# A nanobody interface on a helix-turn-helix protein from Ligilactobacillus ruminis

## The target surface

The binder covered a largely helical surface on a helix-turn-helix domain-containing protein from Ligilactobacillus ruminis. Aromatic side chains lay across this surface, with acidic residues and a short loop at its margins. The binder was a nanobody that reached it with all three CDR loops and part of its framework. Every structure and binding verdict here came from computation rather than experiment.

Target sequence: MLNLNELKAERIRRGYSVEGLAQKMGHRKDWIYRRESGQATLGAYEFIEICQAMGCTEEETFSLFARLSHNWDKKGEDNLIHQ

Starting nanobody sequence: DVQLVESGGGLVQAGGSLRLSCAASGFIPNILYSYWGRQAPGKGREWVSGINAAGNLTAYASSVKGRFTISRDNAKNTLYLQMNNLKPEDTALYYCVKVAIVRVPGTDYHEFGFYWGQGTQVTVSS

Structure prediction before any mutation:
Amino acid sequence: MLNLNELKAERIRRGYSVEGLAQKMGHRKDWIYRRESGQATLGAYEFIEICQAMGCTEEETFSLFARLSHNWDKKGEDNLIHQ
Amino acid sequence: DVQLVESGGGLVQAGGSLRLSCAASGFIPNILYSYWGRQAPGKGREWVSGINAAGNLTAYASSVKGRFTISRDNAKNTLYLQMNNLKPEDTALYYCVKVAIVRVPGTDYHEFGFYWGQGTQVTVSS
Repeated sequence: MLNLNELKAERIRRGYSVEGLAQKMGHRKDWIYRRESGQATLGAYEFIEICQAMGCTEEETFSLFARLSHNWDKKGEDNLIHQ
Repeated sequence: DVQLVESGGGLVQAGGSLRLSCAASGFIPNILYSYWGRQAPGKGREWVSGINAAGNLTAYASSVKGRFTISRDNAKNTLYLQMNNLKPEDTALYYCVKVAIVRVPGTDYHEFGFYWGQGTQVTVSS
């Protein structure tokens, strides 16, 4: 699954609060929190729109998704992402 | 179901080169990104290099930048990783990943679809 902690980390690095970013995007105040916490599914276009709202370039969006999708903080001993 | 199959791994001396291939067994619509990752024994997974759907954006981990080149051949439905000036620390299982945008049936909602390979072993001797 996606490492949503990387999304949270990038938001914090860019100086956005969860409520502020959600409102900037025209959503309810809990919208970002629910997607960062996994309480709501992070859709493909929603990820792209979040990155756009944070001012990410295409390259930055690409790199951020790589961090989300690669399970970079997993401590497992498996040699493959999926089996 | 679509499968990804990596090949081109092997044993090579430090300073050597290898070219990895990742072939898909079938069509994957709406590819967003493709990338290579690696995992050394007893270590976490490391993102290595990626390429977007258009092929005009590539990115590299700092540890491999200048030595590795990602590319693809859409006609052959194949992703490549050219690895030059290999070092012992490049020893790992290398795997490819393709990420697609997938419509949830009966809705307008779109999710990420992930396709992974089994990996190909690269061992760099000193």

Numbering runs sequentially along each chain rather than by an antibody scheme, and all mutations were in the binder. Each mutant was built on and compared with the current lead, initially the starting nanobody. Its mutations were carried forward only if it became the new lead.

## CDR1 and CDR2 along the target's F62 helix

Y33R replaced a CDR1 tyrosine that rested against target F62 and F65. The mutation was predicted to be severely harmful, and no binding pose could be modelled with confidence. A flexible, charged arginine was probably a poor substitute for a ring between two nonpolar phenylalanines.

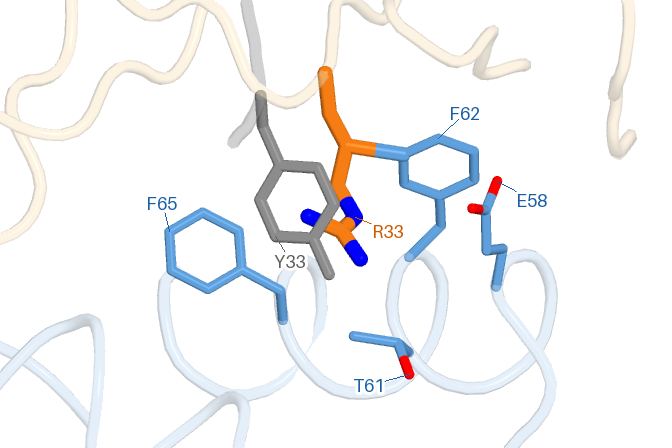
Y33R near target E58, T61, F62 and F65, with the old side chain in gray, the new one in orange and target residues in blue. In every panel, a dashed line is a polar contact in that particular model; only those that persist from model to model count as bonds in the text.

N52G removed a CDR2 side chain that only grazed target F62. This was predicted to be harmful. Glycine still grazed F62, but the binder moved: its L32 and Y33 gained contacts, while its W47 left target A66 and its A59 left F62. The asparagine may have mattered more for loop shape than for direct contact.

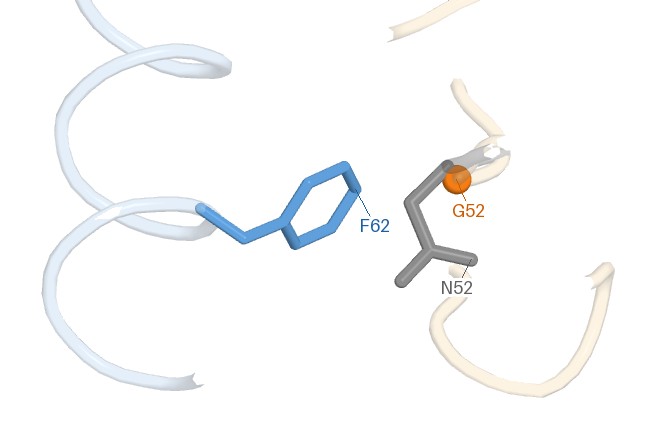
N52G beside target F62, with the old binder laid onto the new pose.

A59L and I101F enlarged two nonpolar residues, the CDR2 alanine against target F62 and the CDR3 isoleucine against target A44 and Y45. The pair was predicted to be harmless but no improvement. In a shifted pose, leucine added target E59 and S63, and phenylalanine added target I48. Both sites apparently had room, although wider contact brought no net benefit.

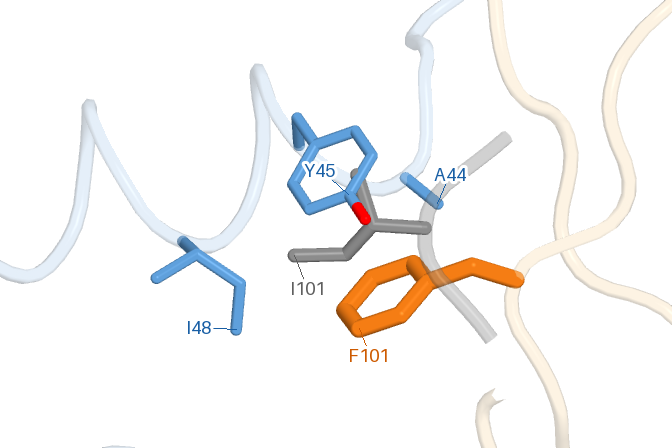
I101F with target A44, Y45 and I48.

The next mutant combined A59G, again at the F62 contact, with F114H, at a CDR3 ring lying on target F65 and S69. Together they were predicted to be very harmful. Glycine had no stable contact, histidine only brushed target M1, and the binder settled differently. Either loss of nonpolar packing could have been responsible.

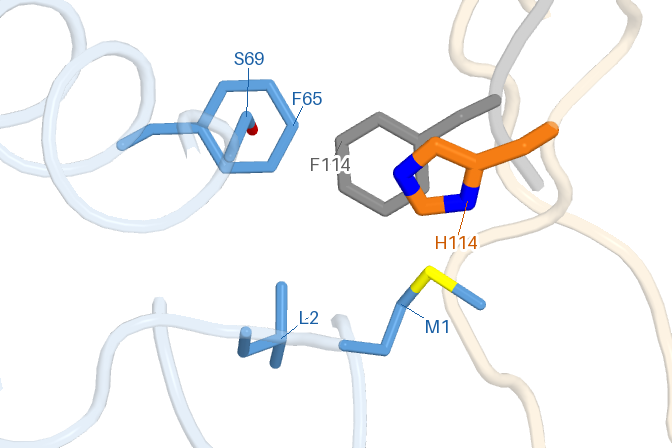
F114H with target M1, L2, F65 and S69.

## The target's H70 edge and the CDR3 loop

Y35Q, Y109S and H110Y came together. In CDR1, Y35 had packed and hydrogen-bonded against target H70. In CDR3, Y109 had lain on target T41, G43 and E46, hydrogen-bonding to E46 and to the backbone of the other two. H110 had touched target Y45 and shared a backbone hydrogen bond with target A44.

The combination was predicted to be helpful and became the current lead. With the pose adjusted, Q35 hydrogen-bonded to target S69 and touched target W72, and binder W47 also reached S69. Y110 kept the histidine's contacts, whereas S109 made no lasting ones. A better fit around S69 may have outweighed that loss, but no single mutation could be credited.

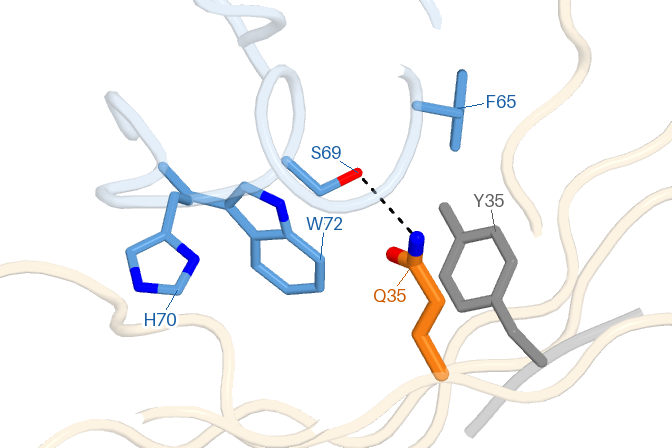
Y35Q with target F65, S69, H70 and W72.

R103E reversed the charge of a CDR3 residue that had no regular contact with the target. The prediction was that it was harmless, with essentially no change. Glutamate also stayed clear of the target, which probably explained why the charge mattered so little.

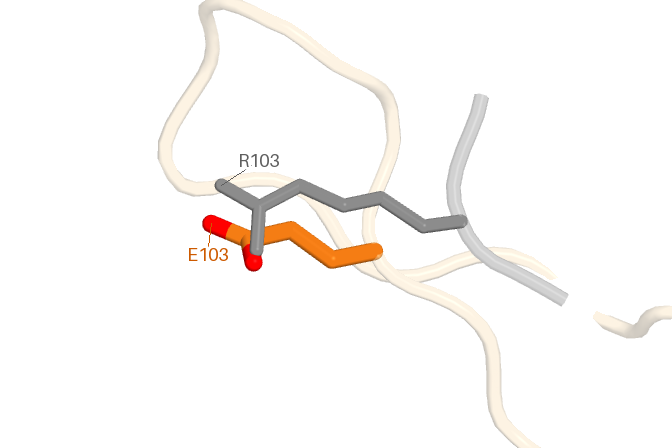
R103E, with no target residue close enough to be drawn.

## Around target F62 and F65

Y33K put lysine in place of the tyrosine on target F62 and F65. Like arginine, it was predicted to be severely harmful, leaving no reliable pose. The two single mutations suggested that this nonpolar patch could not accept a positive charge in exchange for the ring.

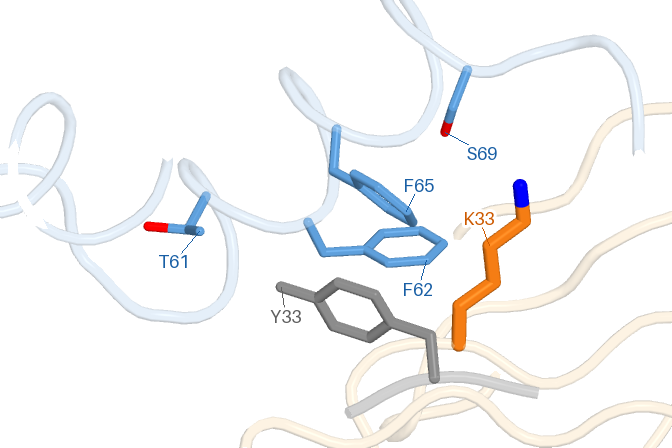
Y33K with target T61, F62, F65 and S69.

Y33T was then combined with L57Q and F114M. Besides the tyrosine's contacts with target F62 and F65, this affected those of CDR2 L57 with target E58, E59 and F62, and those of F114 with target L2, F65 and L80. The triple mutant was predicted to be highly harmful, and its placement was unresolved. Losing two rings and a leucine probably removed too much of the packing around the target's phenylalanines.

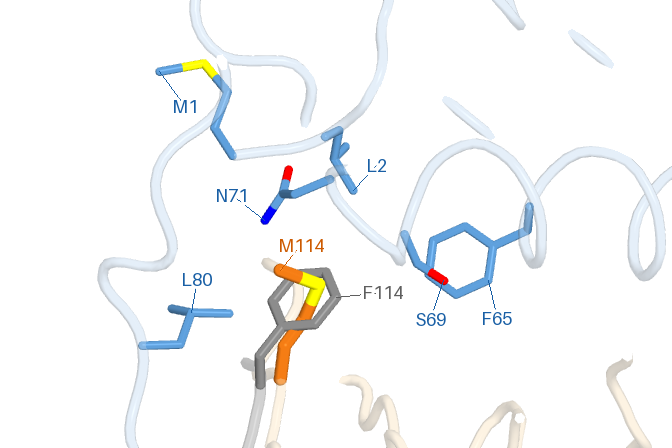
F114M with target M1, L2, F65, S69, N71 and L80.

N52F, I101W and E111Y introduced three aromatic rings. In the lead, N52 lay against target F62, I101 against target A44 and Y45, and CDR3 E111 just within reach of target G43 and A44. This set was predicted to be very harmful, with no dependable model of the complex. Crowding was a plausible cause, although it could not be traced to one position.

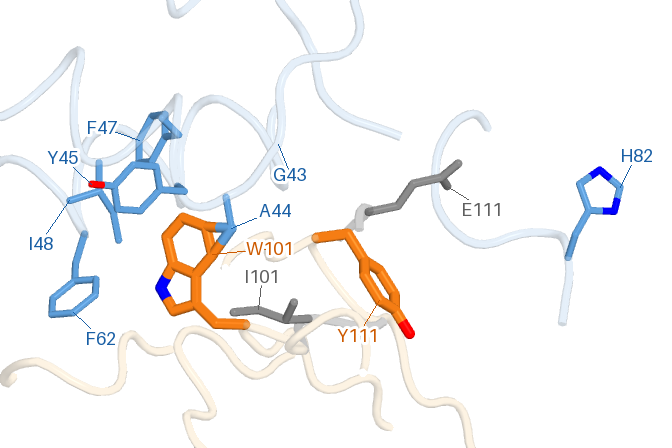
I101W and E111Y with target G43, A44, Y45, F47, I48, F62 and H82.

V99P altered a valine near the base of CDR3 that touched target F65. On its own it was predicted to be severely harmful, and no convincing pose emerged. Proline is also nonpolar, but it restricts the backbone and lacks an amide hydrogen, so it may have distorted the strand leading into the loop.

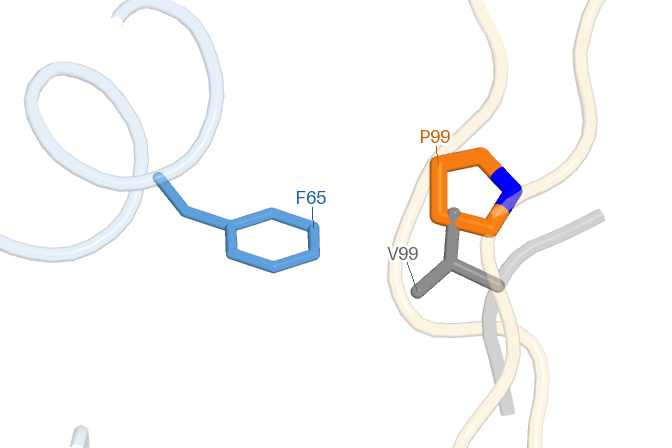
V99P beside target F65.

## From the target's T41–G43 loop to its E58 edge

S109F placed a ring where the lead's serine made no consistent contact. It was predicted to be helpful, and this mutant became the current lead. Phenylalanine lay on target T41 and G43, recovering part of the original tyrosine's footprint without its hydrogen bonds. Glycine leaves the backbone exposed, so the target loop probably offered a flat surface for the ring.

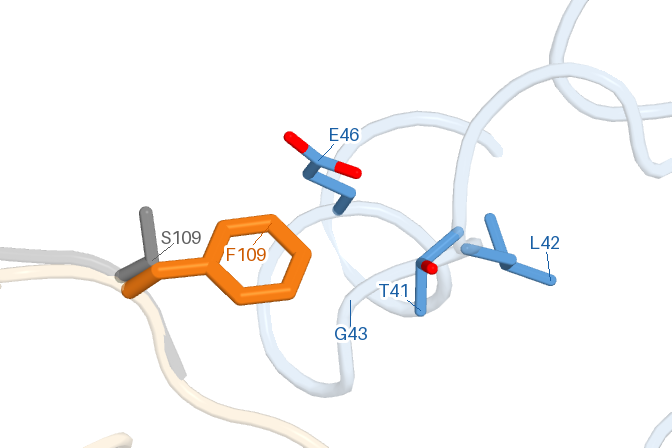
S109F with target T41, L42, G43 and E46.

Y33D, V99P and Y115F changed the tyrosine on target F62 and F65, the valine on F65, and a CDR3 tyrosine with no persistent contact. The mutant was predicted to be very harmful and could not be placed reliably. V99P alone had done as much to the previous lead, so little could be learned about the other two, although aspartate was an unlikely match for the phenylalanines.

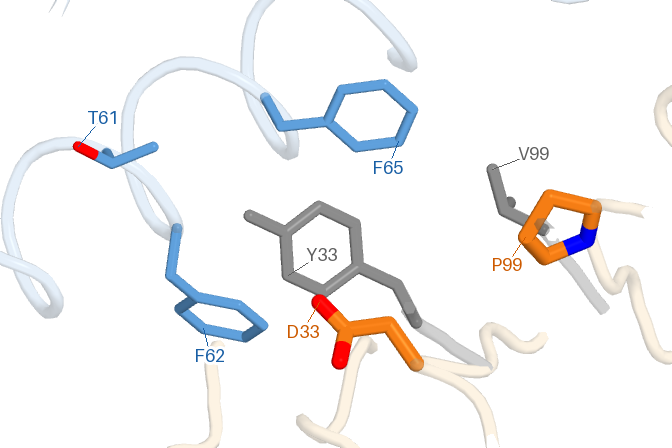
Y33D and V99P near target T61, F62 and F65, with the mutant laid onto the earlier design's pose.

L57V, T58V and G113R followed. Binder L57 had spanned target E58, E59 and F62, its neighbour T58 had skimmed F62, and G113 in CDR3 had made no stable contact. Their joint effect was predicted to be strongly harmful. V57 kept the glutamates but lost F62, and neither V58 nor R113 engaged the target. As the pose changed, binder N52 also left F62, and binder F114 replaced Q35 and W47 at target S69. Poorer coverage of F62 may have contributed, as may the loss of a flexible glycine.

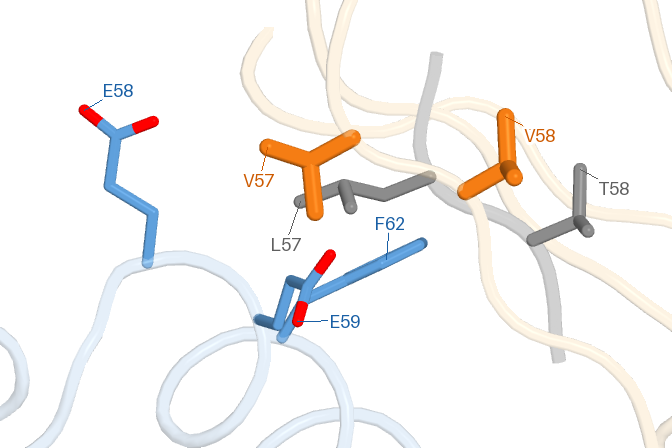
L57V and T58V with target E58, E59 and F62.

## Contacts from target A44 to W72

Y33F, Q35E and F109W were chemically modest substitutions. The old residues had contacted, respectively, target F62 and F65, target S69 and W72, and target T41 and G43. In combination they were predicted to be very harmful. F33 kept both partners and W109 added target E46, but E35 gave up S69 and W72 for a hydrogen bond to target H70. Binder W47, L57 and W116 each lost a contact too. Disturbance around position 35 was one possible cause, but the mutations were not separated.

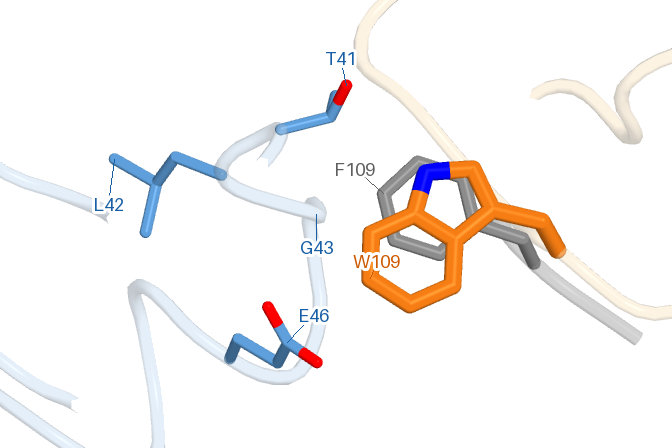
F109W with target T41, L42, G43 and E46.

N52Y and Y110L changed the asparagine on target F62 and the tyrosine that lay on target Y45 and bonded to target A44 through its backbone. The pair was predicted to be severely harmful, and no trustworthy pose was found. Leucine could in principle have kept the backbone bond, so lost ring packing or added bulk at position 52 seemed likelier explanations.

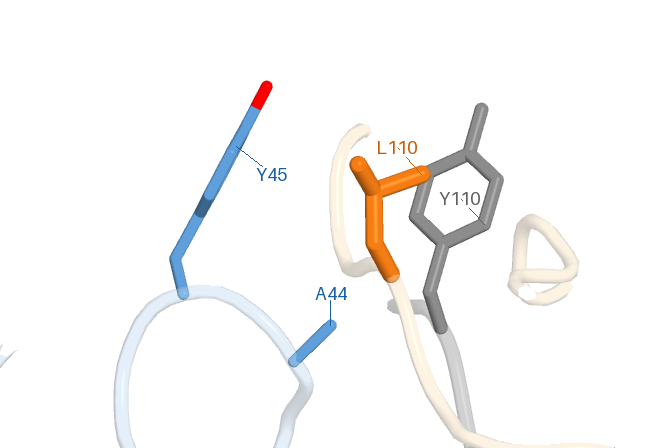
Y110L with target A44 and Y45.

Q35T shortened the glutamine that hydrogen-bonded to target S69 and touched target W72. This single change was predicted to be harmful. Threonine made no regular contact, and the binder shifted, with its W47, N52 and V97 leaving target S69, F62 and W72, respectively, while its F114 reached S69. Although still polar, threonine was probably too short to bridge the gap.

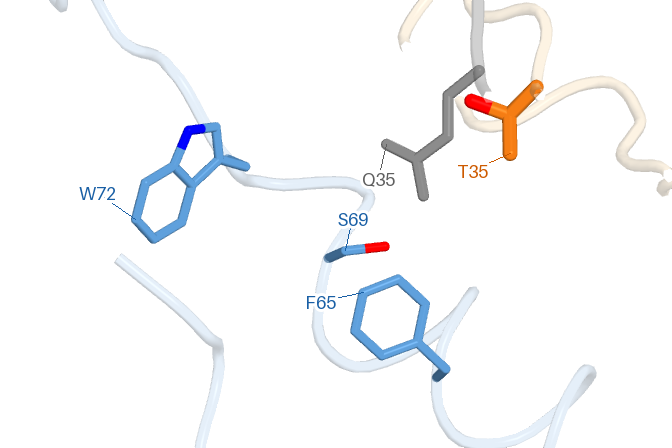
Q35T with target F65, S69 and W72.

## CDR3 at target L2 and the F62–F65 flank

I51K, F112I and F114V were introduced together. I51 in CDR2 had scarcely touched target F62, while F112 had sat among target L2, A44, F47 and F65, and F114 against target L2, F65 and L80. The mutant was predicted to be highly harmful. In a different pose, K51 made no stable contact, I112 kept the ring's partners and added target L42 and G43, and V114 touched only target S69. The smaller side chains may have filled the space near L2 and F65 less well, but lysine at a usually buried position could also have disturbed CDR2.

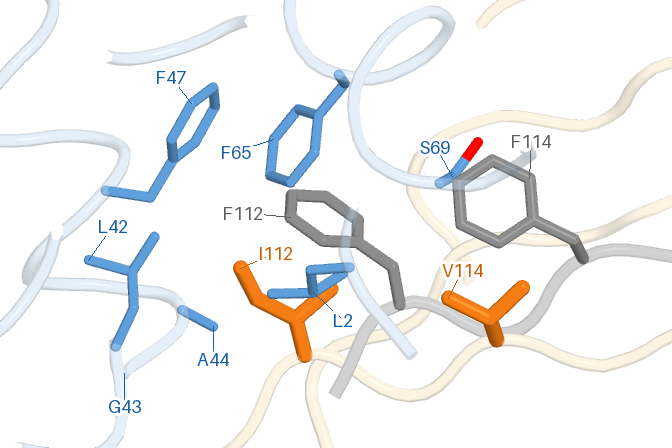
F112I and F114V with target L2, L42, G43, A44, F47, F65 and S69.

L32Y and A59I enlarged a CDR1 leucine with no steady partner and the alanine on target F62. The pair was predicted to be helpful and became the current lead. Y32 reached target F65, I59 stayed on F62, and binder Y33 gained target A66. Binder Q35 lost its earlier hydrogen bond to target S69, and binder W47 left A66 and S69. Fuller coverage of the two phenylalanines probably outweighed these losses, though neither mutation was tested alone.

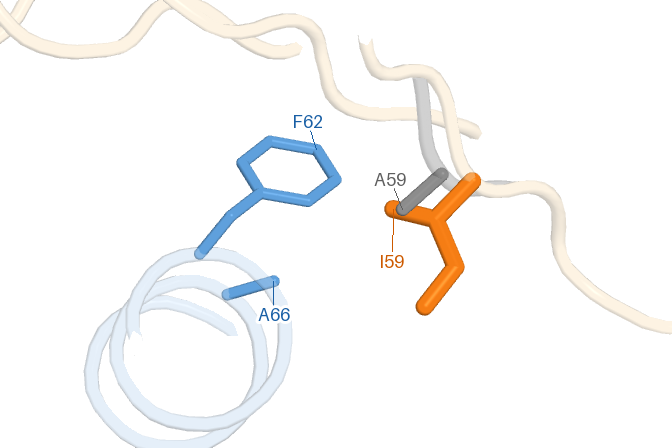
A59I with target F62 and A66.

N52Y and F114Y put tyrosines in place of the asparagine on target F62 and the phenylalanine that now touched target L2 and W72. This was predicted to be very harmful. In an altered pose, Y52 packed against F62 and hydrogen-bonded to the backbone of target F62 and S63. Y114 exchanged its packing for a hydrogen bond to target S69, and binder W47 reached W72. The new bonds apparently did not make up for the displacement and lost nonpolar contact.

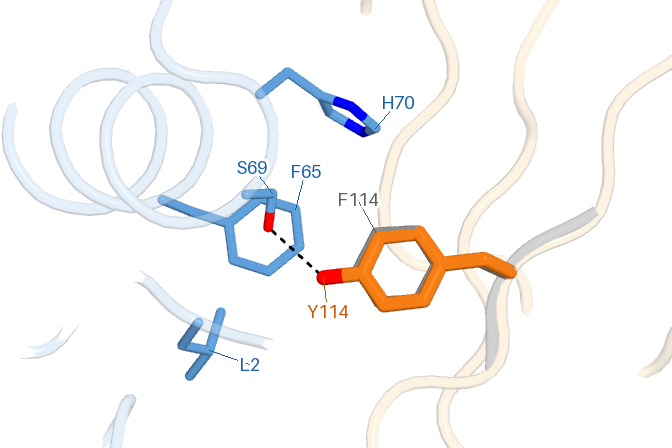
F114Y with target L2, F65, S69 and H70, with the old binder laid onto the new pose.

## The whole interface

The best design carried L32Y, Y35Q, A59I, Y109F and H110Y, with position 109 having passed through serine. Its predicted binding was far better than that of the starting nanobody, and its interface was modelled with confidence.

Final nanobody sequence: DVQLVESGGGLVQAGGSLRLSCAASGFIPNIYYSQWGRQAPGKGREWVSGINAAGNLTIYASSVKGRFTISRDNAKNTLYLQMNNLKPEDTALYYCVKVAIVRVPGTDFYEFGFYWGQGTQVTVSS

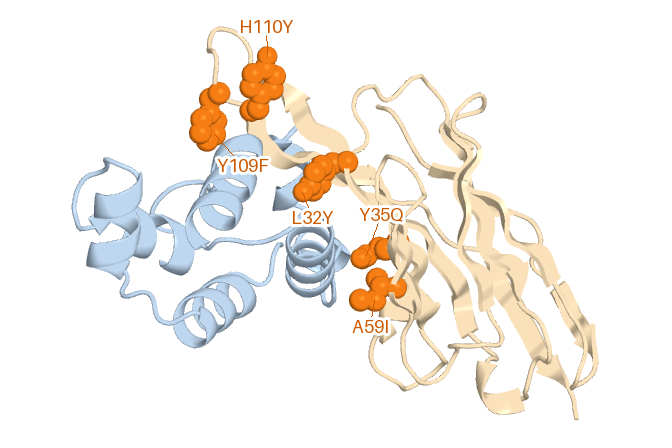
The final complex, with the target in pale blue, the binder in pale orange and side chains that differ from the start as orange spheres.

The predictions favored broad, mostly nonpolar coverage of target F62 and F65. Binder Y33 spanned both, with Y32, V99 and F112 on F65, and N52, L57 and I59 on F62. F112 also met target L2, A44 and F47, while F114 touched L2 and W72. Aromatic side chains at positions 33, 112 and 114 and aliphatic ones at 57, 59 and 99 were the best-supported choices, though much of that evidence came from combined mutations.

At one margin, the models favored phenylalanine over serine at binder position 109, against target T41 and G43. Beside it, Y110 and I101 covered target Y45, and Y110 kept its backbone bond to target A44. At the other margin, they favored the reach of a neutral glutamine at position 35, which in the final model hydrogen-bonded to the backbone of target S69.

The clearest changes to avoid, each predicted to be harmful alone, were a positive charge at binder position 33, proline at 99, threonine at 35 and glycine at 52. Every mutant with a ring at 52 or a replacement for F114 also fared much worse, although always alongside other mutations. Added contacts or hydrogen bonds did not by themselves ensure better predicted binding, and the computed gains came from designs that kept the packing on target F62 and F65 intact.